The binder, an antibody Fv, covers a mostly helical surface of an ArsR family transcriptional regulator, along with a short strand and neighbouring loops. This surface mixes aromatic and aliphatic side chains with acidic and basic ones. All structures and binding effects described here come from computation, not measurement.

Target sequence: MSKEEKIMTLHPQGKAGVNILKRRYDFIKDFFLKIVQEHGTITFEKLGDMAVDQLTESFDGKVLWYIVTVKLDLEVRGIIERIPKTSPHQLRMKN

Starting binder: VH: EVQLQQSGAEVVRSGASVKLSCTASGFDIRGSALHWVKQRPEKGLEWIGWIILDDYTKYVPKFQGKATMTADTSSNTAYLQLSSLTSEDTAVYYCNAQPDPDDDDDEYWGQGTLVTVSA VL: DIVMTQSQKFMSTSVGDRVSITCKASQNIIYDLAWYQQKPGQSPKLMIYSNNTRHTGVPDRFTGSGSGTDFTLTISNMQSEDLADYFCQQRNSDRVTFGAGTKLELK

Co-folded model of the target and the binder:
């Protein structure tokens, strides 16, 4: 039995991330970035709703858990950013 | 050894609030999904909601405004606060944790906390 | 919401019997259908996850089967310690839902 590749995600402020299956991480990351790029700016709540609506029947993992996990990781890696002083917070690509 | 230890039974007045605790040992609660579940004798198990990575909370609609889930990483403890208590809130409340979302065998339940709401 | 229906509230059985407990989902369950055992005064105990995988330490007389919307927990050679409530649970959406339970009783 071959061991499936994992990735250790990052969490803000040096807090612990989680070690998850890379294929699931990559799938959710691709979805996440596609949505952010298409919208320019989107609230995290709306992105989460779209993920549940579009992925629940096809994704083999826990959709919202992965969306939260990947969002935190992409923020720390500097790929997306939270727009300051927004509630609910809004996200955009970081350039 | 991994354990979830819940706070002791509570007897509280109608209209008051109560805060229940769930302390983890053997893993960091910040790195897991943590669920709260309500059980009344003839109503079965009701999922209240979950807190994910100390960043996201989701409540089922009937518990929005009733329940508040928080966590304190310094004490490795999750909390469930119930407000505006009524007799409908008399139940056993369980915490449940999944430290690794890719390992469903890795799941733990607390022993439950009985909350009794008196008139 | 995904509604989980256990149509049998009670089942009478005897030691040694083969018992099948059913659970029907209102929508397809693709990822994680679980079965729990609960005895009076105890926390729920995970028996089956991912539709048909036994939790560590669960005897092999417990078998999960089914897919889509129709799921079954089968106990072959029922033992007295298996008398309990059994609940199905789904975790494939932004909400977790449980069946109402099936209580196994001695005939």
């Amino acid at each position: 039995m071959s061991k499936e590749e994992k990735i250790m995600t990052l969490h803000p402020q040096g807090k612990a991330g989680v070690n998850i299956l890379k294929r699931r991480y990559d799938f959710i990351k691709d979805f996440f970035l596609k949505i952010v790029q298409e919208h320019g700016t989107i609230t995290f709540e709306k992105l989460g709703d779209m993920a549940v609506d579009q992925l629940t029947e096809s994704f083999d993992g826990k959709v919202l858990w992965y969306i939260v996990t990947v969002k935190l990781d992409l923020e720390v890696r500097g790929i997306i950013e939270r727009i300051p002083k927004t509630s609910p917070h809004q996200l955009r690509m970081k350039n | 050894e991994v354990q979830l230890q819940q706070s002791g039974a509570e007897v509280v007045r109608s209209g008051a609030s109560v805060k229940l605790s769930c302390t983890a040992s053997g893993f960091d609660i910040r790195g897991s999904a943590l669920h709260w579940v309500k059980q009344r004798p003839e109503k079965g198990l009701e999922w209240i909601g979950w807190i994910i990575l100390d960043d996201y909370t989701k409540y089922v609609p009937k518990f929005q405004g009733k329940a508040t889930m928080t966590a304190d990483t310094s004490s490795n403890t999750a909390y469930l606060q119930l407000s505006s208590l009524t007799s409908e809130d008399t139940a056993v409340y369980y915490c449940n944790a999944q430290p690794d979302p890719d390992d469903d065998d890795d799941e733990y339940w607390g022993q439950g906390t009985l909350v009794t709401v008196s008139a | 919401d995904i509604v989980m229906t256990q149509s049998q509230k009670f089942m009478s059985t005897s030691v040694g019997d083969r018992v099948s407990i059913t659970c029907k989902a209102s929508q397809n369950i693709i990822y994680d259908l679980a079965w729990y055992q609960q005895k009076p005064g105890q926390s729920p105990k995970l028996m089956i996850y991912s539709n048909n995988t036994r939790h560590t330490g669960v005897p092999d007389r417990f078998t999960g089967s089914g897919s889509g919307t129709d799921f079954t927990l089968t106990i072959s050679n029922m033992q007295s310690e298996d008398l309990a409530d059994y609940f199905c649970q789904q975790r494939n959406s932004d909400r977790v839902t449980f069946g109402a339970g099936t209580k196994l009783e001695l005939k």

Numbering runs sequentially along each chain and follows no antibody scheme. Binder residues are marked heavy or light, and all others belong to the target. Each step is compared with the baseline, the best design so far.

At the start, heavy Trp50, Ile52, Leu53 and Tyr56 in CDR-H2 cover the target's helical Leu64, Trp65, Val68, Thr69 and Leu72. In CDR-H3, heavy Asp102 and Asp104 form salt bridges with target Arg24 and Lys62, respectively.

The first step changes heavy isoleucine 52 to threonine, and predicted affinity holds steady. The isoleucine rests against target Trp65 and Val68, whereas the smaller, more polar threonine only grazes Trp65. Heavy Asp55 loses its contacts with target Lys71 and Leu72, but heavy Trp50 gains target Trp65, which may partly compensate. The mutation is not kept.

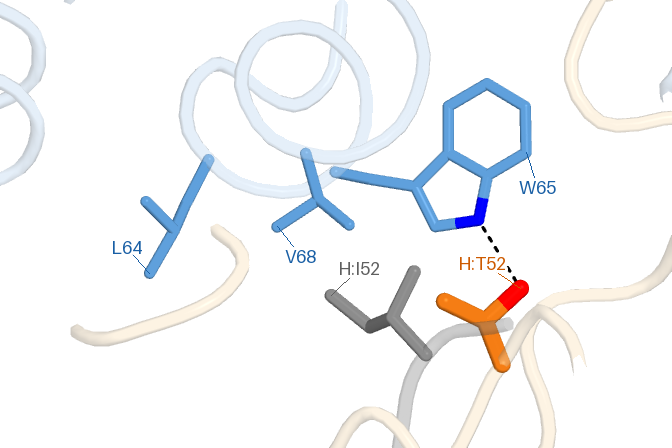
Heavy isoleucine 52 to threonine, with the old side chain gray, the new one orange, and target Leu64, Trp65 and Val68 blue. These views use one predicted model apiece and draw its polar contacts as dashes; the description keeps to bonds found in a majority of the models.

The heavy leucine 53 to isoleucine variant is predicted to bind about as well as the baseline. Leucine lies against target Thr69 and Leu72, and its backbone hydrogen-bonds to His11. Isoleucine, which branches closer to the backbone, keeps no stable contact, while heavy Trp50 again picks up target Trp65. The contacts do not explain why the loss costs so little. Leucine stays.

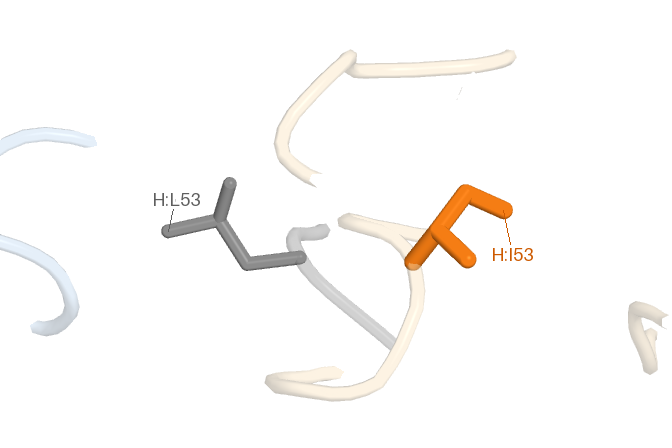
Heavy leucine 53 to isoleucine, with the old binder laid onto the new pose and no target residue near enough to draw.

If heavy tyrosine 56 to lysine and light asparagine 28 to aspartate were made together, binding would be expected to suffer. In the baseline, the tyrosine covers target Val68 and the asparagine brushes Glu57. The variant cannot be placed reliably, so its contacts are unknown. A charge beside the valine or an acid beside the glutamate could each be unfavorable. Both mutations are dropped.

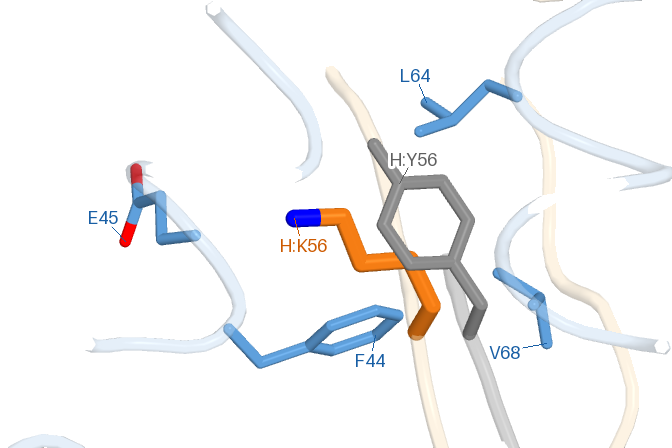
Heavy tyrosine 56 to lysine, with target Phe44, Glu45, Leu64 and Val68.

With heavy aspartate 102 to phenylalanine, heavy aspartate 104 to isoleucine and light asparagine 28 to isoleucine, the binder is predicted to bind less readily. Heavy Asp102 ordinarily pairs with target Arg24 and hydrogen-bonds to Tyr66 and the Leu21 backbone, while heavy Asp104 pairs with target Lys62. Hydrophobic side chains cannot make these bonds. That is a plausible cause, but no dependable pose emerges and the light mutation may contribute. The baseline stands.

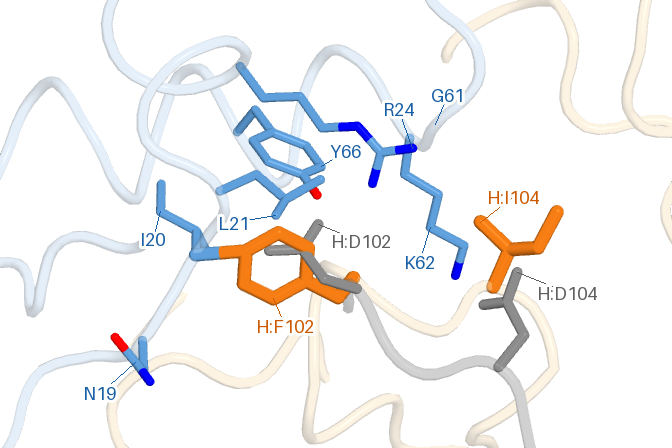
Heavy aspartate 102 to phenylalanine and heavy aspartate 104 to isoleucine, with target Leu21, Arg24, Lys62 and Tyr66.

Heavy tyrosine 56 to histidine is modelled as affinity-preserving. Histidine keeps the contact with target Val68 and adds Phe44, suggesting that a smaller ring can also serve this hydrophobic spot. Nearby, heavy Asp55 gives up its salt bridge to target Lys71. With no clear gain, tyrosine is retained.

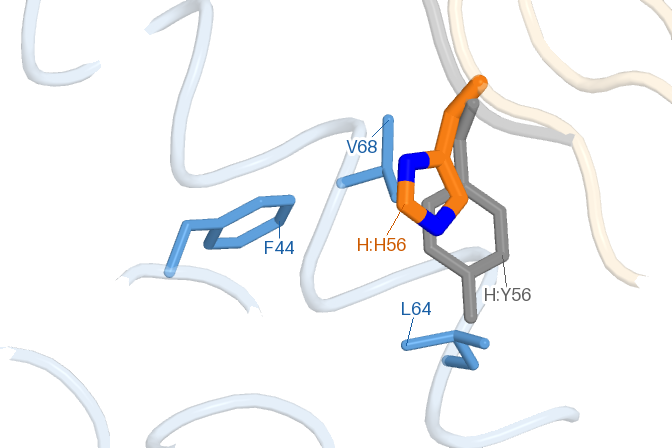
Heavy tyrosine 56 to histidine, with target Phe44, Leu64 and Val68.

For the heavy glycine 31 to isoleucine variant, computed affinity stays about level. Glycine just reaches target Val18, and isoleucine only skims Ala16, Gly17 and Val18. The added hydrophobic bulk seems to find nowhere to bury itself, and the baseline is unchanged.

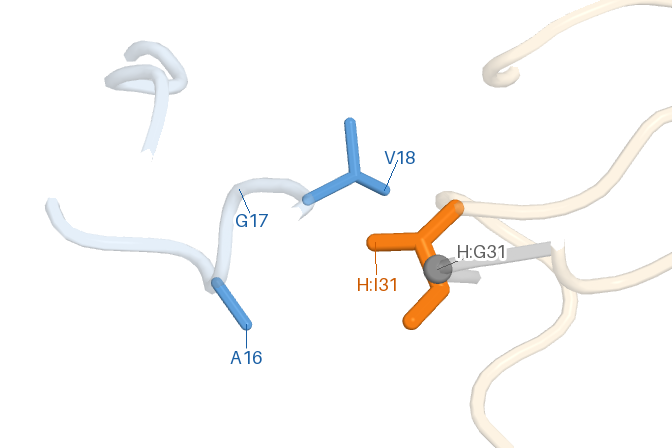
Heavy glycine 31 to isoleucine, with target Ala16, Gly17 and Val18.

The variant combining heavy glycine 31 to histidine with light asparagine 92 to histidine is expected to bind about as well. Heavy His31 settles against target Val18, while light His92 loses the asparagine's faint contact with target Thr56. The pose shifts: heavy Arg30 gains hydrogen bonds to target Gly17 and Trp65, and heavy Asp102 lets go of target Leu21. These changes may cancel, and neither mutation is kept.

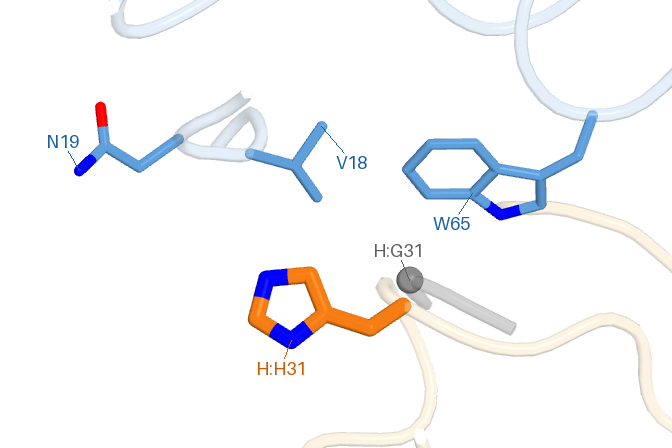
Heavy glycine 31 to histidine, with target Val18, Asn19 and Trp65 and the old binder laid onto the new pose.

If heavy serine 32 were changed to aspartate, the prediction is that binding would be compromised. Serine sits at the edge of target Trp65, and the variant has no trustworthy pose. A carboxylate may be costly to strip of water beside that ring. Serine stays.

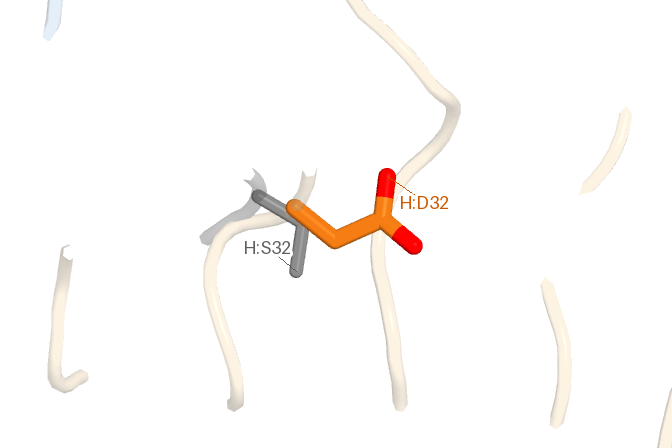
Heavy serine 32 to aspartate, with the variant laid onto the earlier pose and no target residue near enough to draw.

Carrying heavy aspartate 28 to asparagine, heavy tyrosine 56 to arginine and heavy aspartate 102 to valine, the binder is predicted to bind far less readily. Heavy Asp28 has no lasting contact to lose, but the other mutations remove the ring on target Val68 and the acid facing Arg24 and Tyr66. Disturbing both patches could explain the large drop, although the variant's placement is uncertain and the effects cannot be separated. None is adopted.

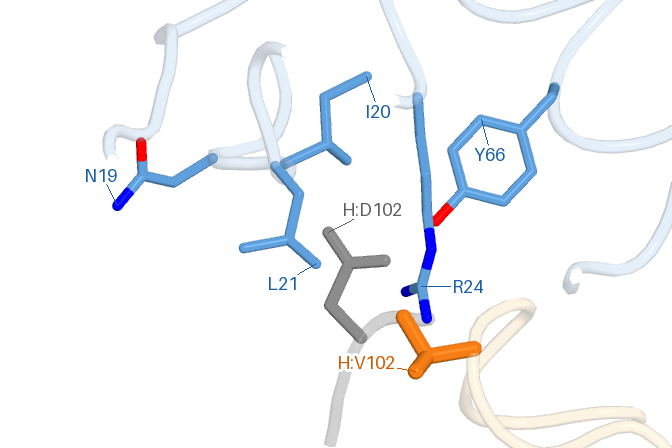
Heavy aspartate 102 to valine, with target Asn19, Ile20, Leu21, Arg24 and Tyr66.

Light aspartate 94 to tryptophan is modelled as strongly affinity-enhancing. The aspartate lies against target Val52 and Leu64, which offer its charge no partner. Tryptophan spreads over Phe44, Glu45, Gly48, Leu64 and Val68 and hydrogen-bonds to the Glu45 backbone. Because Gly48 has no side chain, it probably leaves room for the broad indole to reach the hydrophobic faces of both helices. Heavy Tyr56 and Lys58 also engage target Glu45, while the salt bridge from heavy Asp55 to target Lys71 disappears. This variant becomes the baseline.

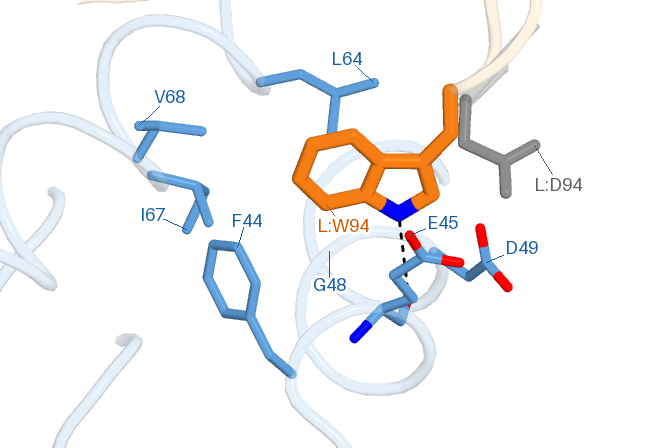
Light aspartate 94 to tryptophan, with target Phe44, Glu45, Gly48, Leu64 and Val68 and the old binder laid onto the new pose.

For the variant with heavy proline 101 to tyrosine, heavy aspartate 102 to serine and light serine 93 to proline, predicted affinity declines sharply. Heavy Pro101 lies on target Trp65 and heavy Asp102 bonds to target Arg24 and Tyr66, but their replacements make only glancing contacts around Asp60 and Gly61. Light Pro93 sits closer to target Val52 and Leu64 than the serine does, yet the pose shifts and heavy Tyr56 loses its hydrogen bond to target Glu45. A loosened CDR-H3 may be responsible, though no mutation is isolated. All are discarded.

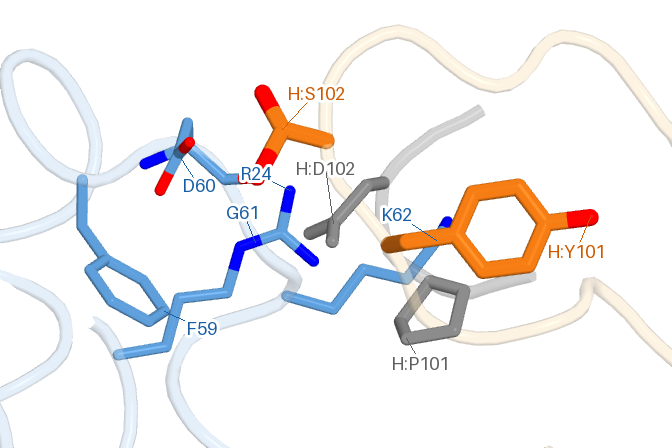
Heavy proline 101 to tyrosine and heavy aspartate 102 to serine, with target Arg24, Asp60, Gly61 and Lys62 and the old binder laid onto the new pose.

The heavy arginine 30 to lysine variant is computed to bind about as well. Both long, positive side chains lean on target Ala16, so arginine's guanidinium group appears to add nothing special here. The baseline keeps arginine.

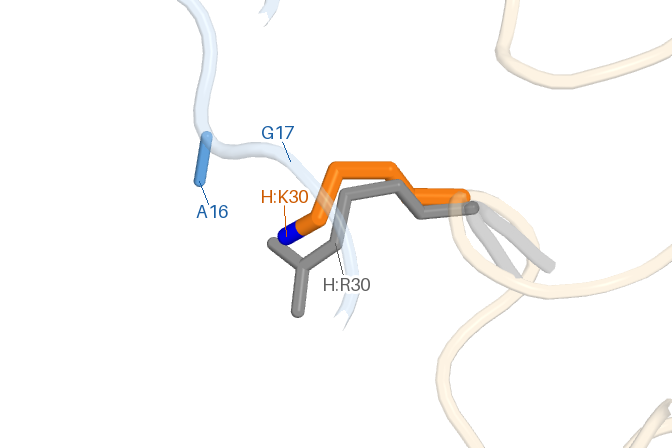
Heavy arginine 30 to lysine, with target Ala16 and Gly17.

If heavy isoleucine 52 to threonine and heavy leucine 53 to lysine were combined, binding would be expected to suffer severely. The new side chains keep the old packing partners, and they add hydrogen bonds to target Trp65 and Thr69, respectively. However, the backbone bond to target His11 goes, as do contacts from heavy Tyr56 and Lys58 to target Glu45. Since the threonine alone is tolerated on the starting design, suspicion falls on the lysine's charge beside target Leu72, or on the combined loss of hydrophobic character. The baseline stands.

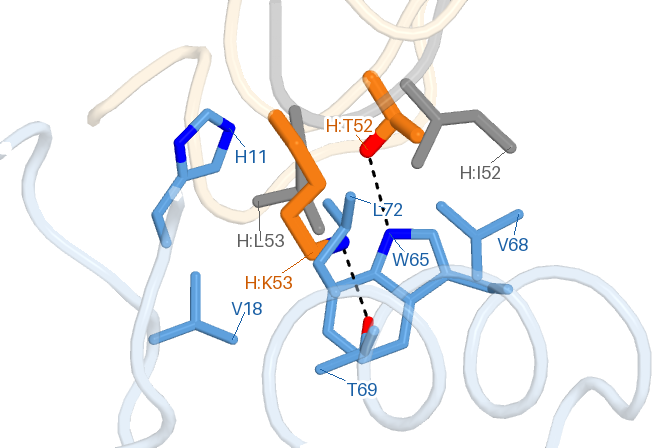
Heavy isoleucine 52 to threonine and heavy leucine 53 to lysine, with target His11, Trp65, Val68, Thr69 and Leu72.

Given heavy arginine 30 to histidine and heavy proline 101 to alanine, the binder is predicted to bind more readily. Histidine rests on target Ala16, as arginine does. Alanine keeps the proline's contact with Trp65 and adds packing and a backbone hydrogen bond to Tyr66, perhaps because removing the proline ring lets the loop settle differently. Heavy Ala33 and Gln98 also close on target Trp65, although polar bonds to Lys62 are lost. Neither mutation can be credited alone, and both enter the baseline.

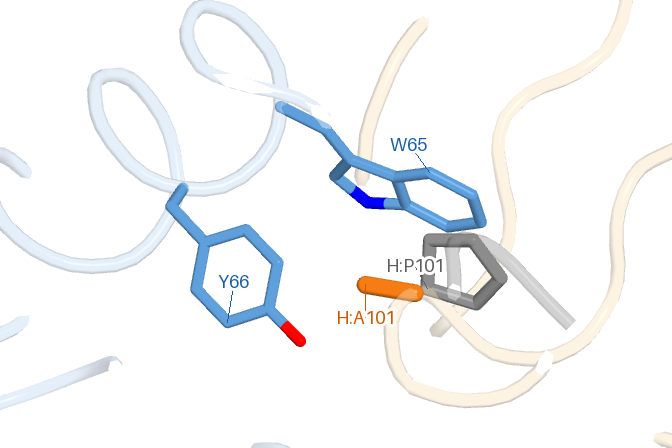
Heavy proline 101 to alanine, with target Trp65 and Tyr66.

The combination of heavy aspartate 55 to serine, heavy aspartate 100 to glutamate and light tyrosine 31 to lysine is modelled as affinity-enhancing. Where heavy Asp100 hardly reaches target Lys62 and Trp65, the longer glutamate lies against both, and its backbone takes over the Tyr66 hydrogen bond from heavy Ala101. Heavy Ser55 eases away from target Leu72, and light Lys31 keeps the tyrosine's contact with target Thr56 but not Gly61. Heavy Asp103 gains a salt bridge to target Arg24. Extra reach may help, as may a more positive binder near the target's acidic residues, but the contributions are not separated. All three are carried forward.

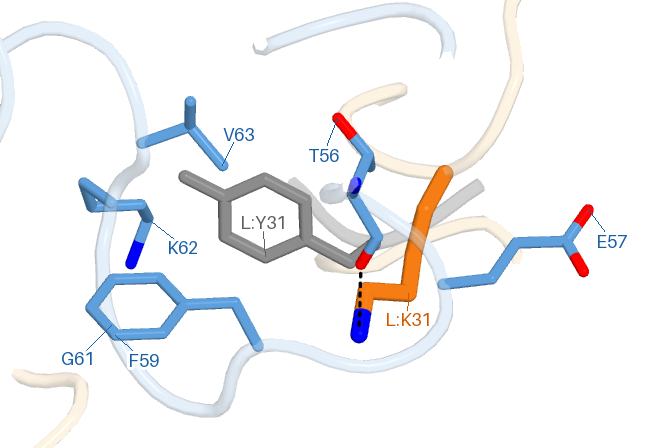
Light tyrosine 31 to lysine, with target Thr56, Glu57, Gly61 and Lys62.

This baseline is the best design overall, with a confidently modelled interface and far better predicted binding than the start. Its heavy chain carries arginine 30 to histidine, aspartate 55 to serine, aspartate 100 to glutamate and proline 101 to alanine. Its light chain carries tyrosine 31 to lysine and aspartate 94 to tryptophan.

Final binder: VH: EVQLQQSGAEVVRSGASVKLSCTASGFDIHGSALHWVKQRPEKGLEWIGWIILDSYTKYVPKFQGKATMTADTSSNTAYLQLSSLTSEDTAVYYCNAQPEADDDDDEYWGQGTLVTVSA VL: DIVMTQSQKFMSTSVGDRVSITCKASQNIIKDLAWYQQKPGQSPKLMIYSNNTRHTGVPDRFTGSGSGTDFTLTISNMQSEDLADYFCQQRNSWRVTFGAGTKLELK

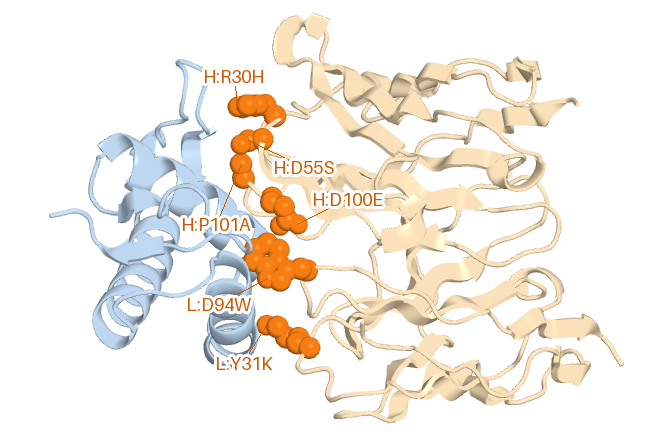
The whole final complex, with the target pale blue, the binder pale orange and side chains that differ from the start as orange spheres.

Against this target, the predictions most clearly favor a large aromatic side chain, tryptophan, at light 94, spanning target Phe44, Gly48, Leu64 and Val68. Alongside it, they favor hydrophobic cover from heavy Trp50, Ile52 and Leu53 along the target helix from Leu64 to Leu72, and a ring at heavy 56. Polar contacts frame this patch: heavy Tyr56 and Lys58 meet target Glu45, heavy Asp54 meets target Lys15, and heavy His30 bonds to the target backbone at Ala16 and Gly17. In CDR-H3, the favored combination puts heavy Glu100 and a small heavy Ala101 against target Trp65, with an acid within reach of Arg24.

The predictions give no reward for bulk at heavy 31 and disfavor aspartate at heavy 32. On the less certain evidence of combined mutations, they also argue against positive charge at heavy 53 or 56 and against replacing the CDR-H3 acids with uncharged side chains.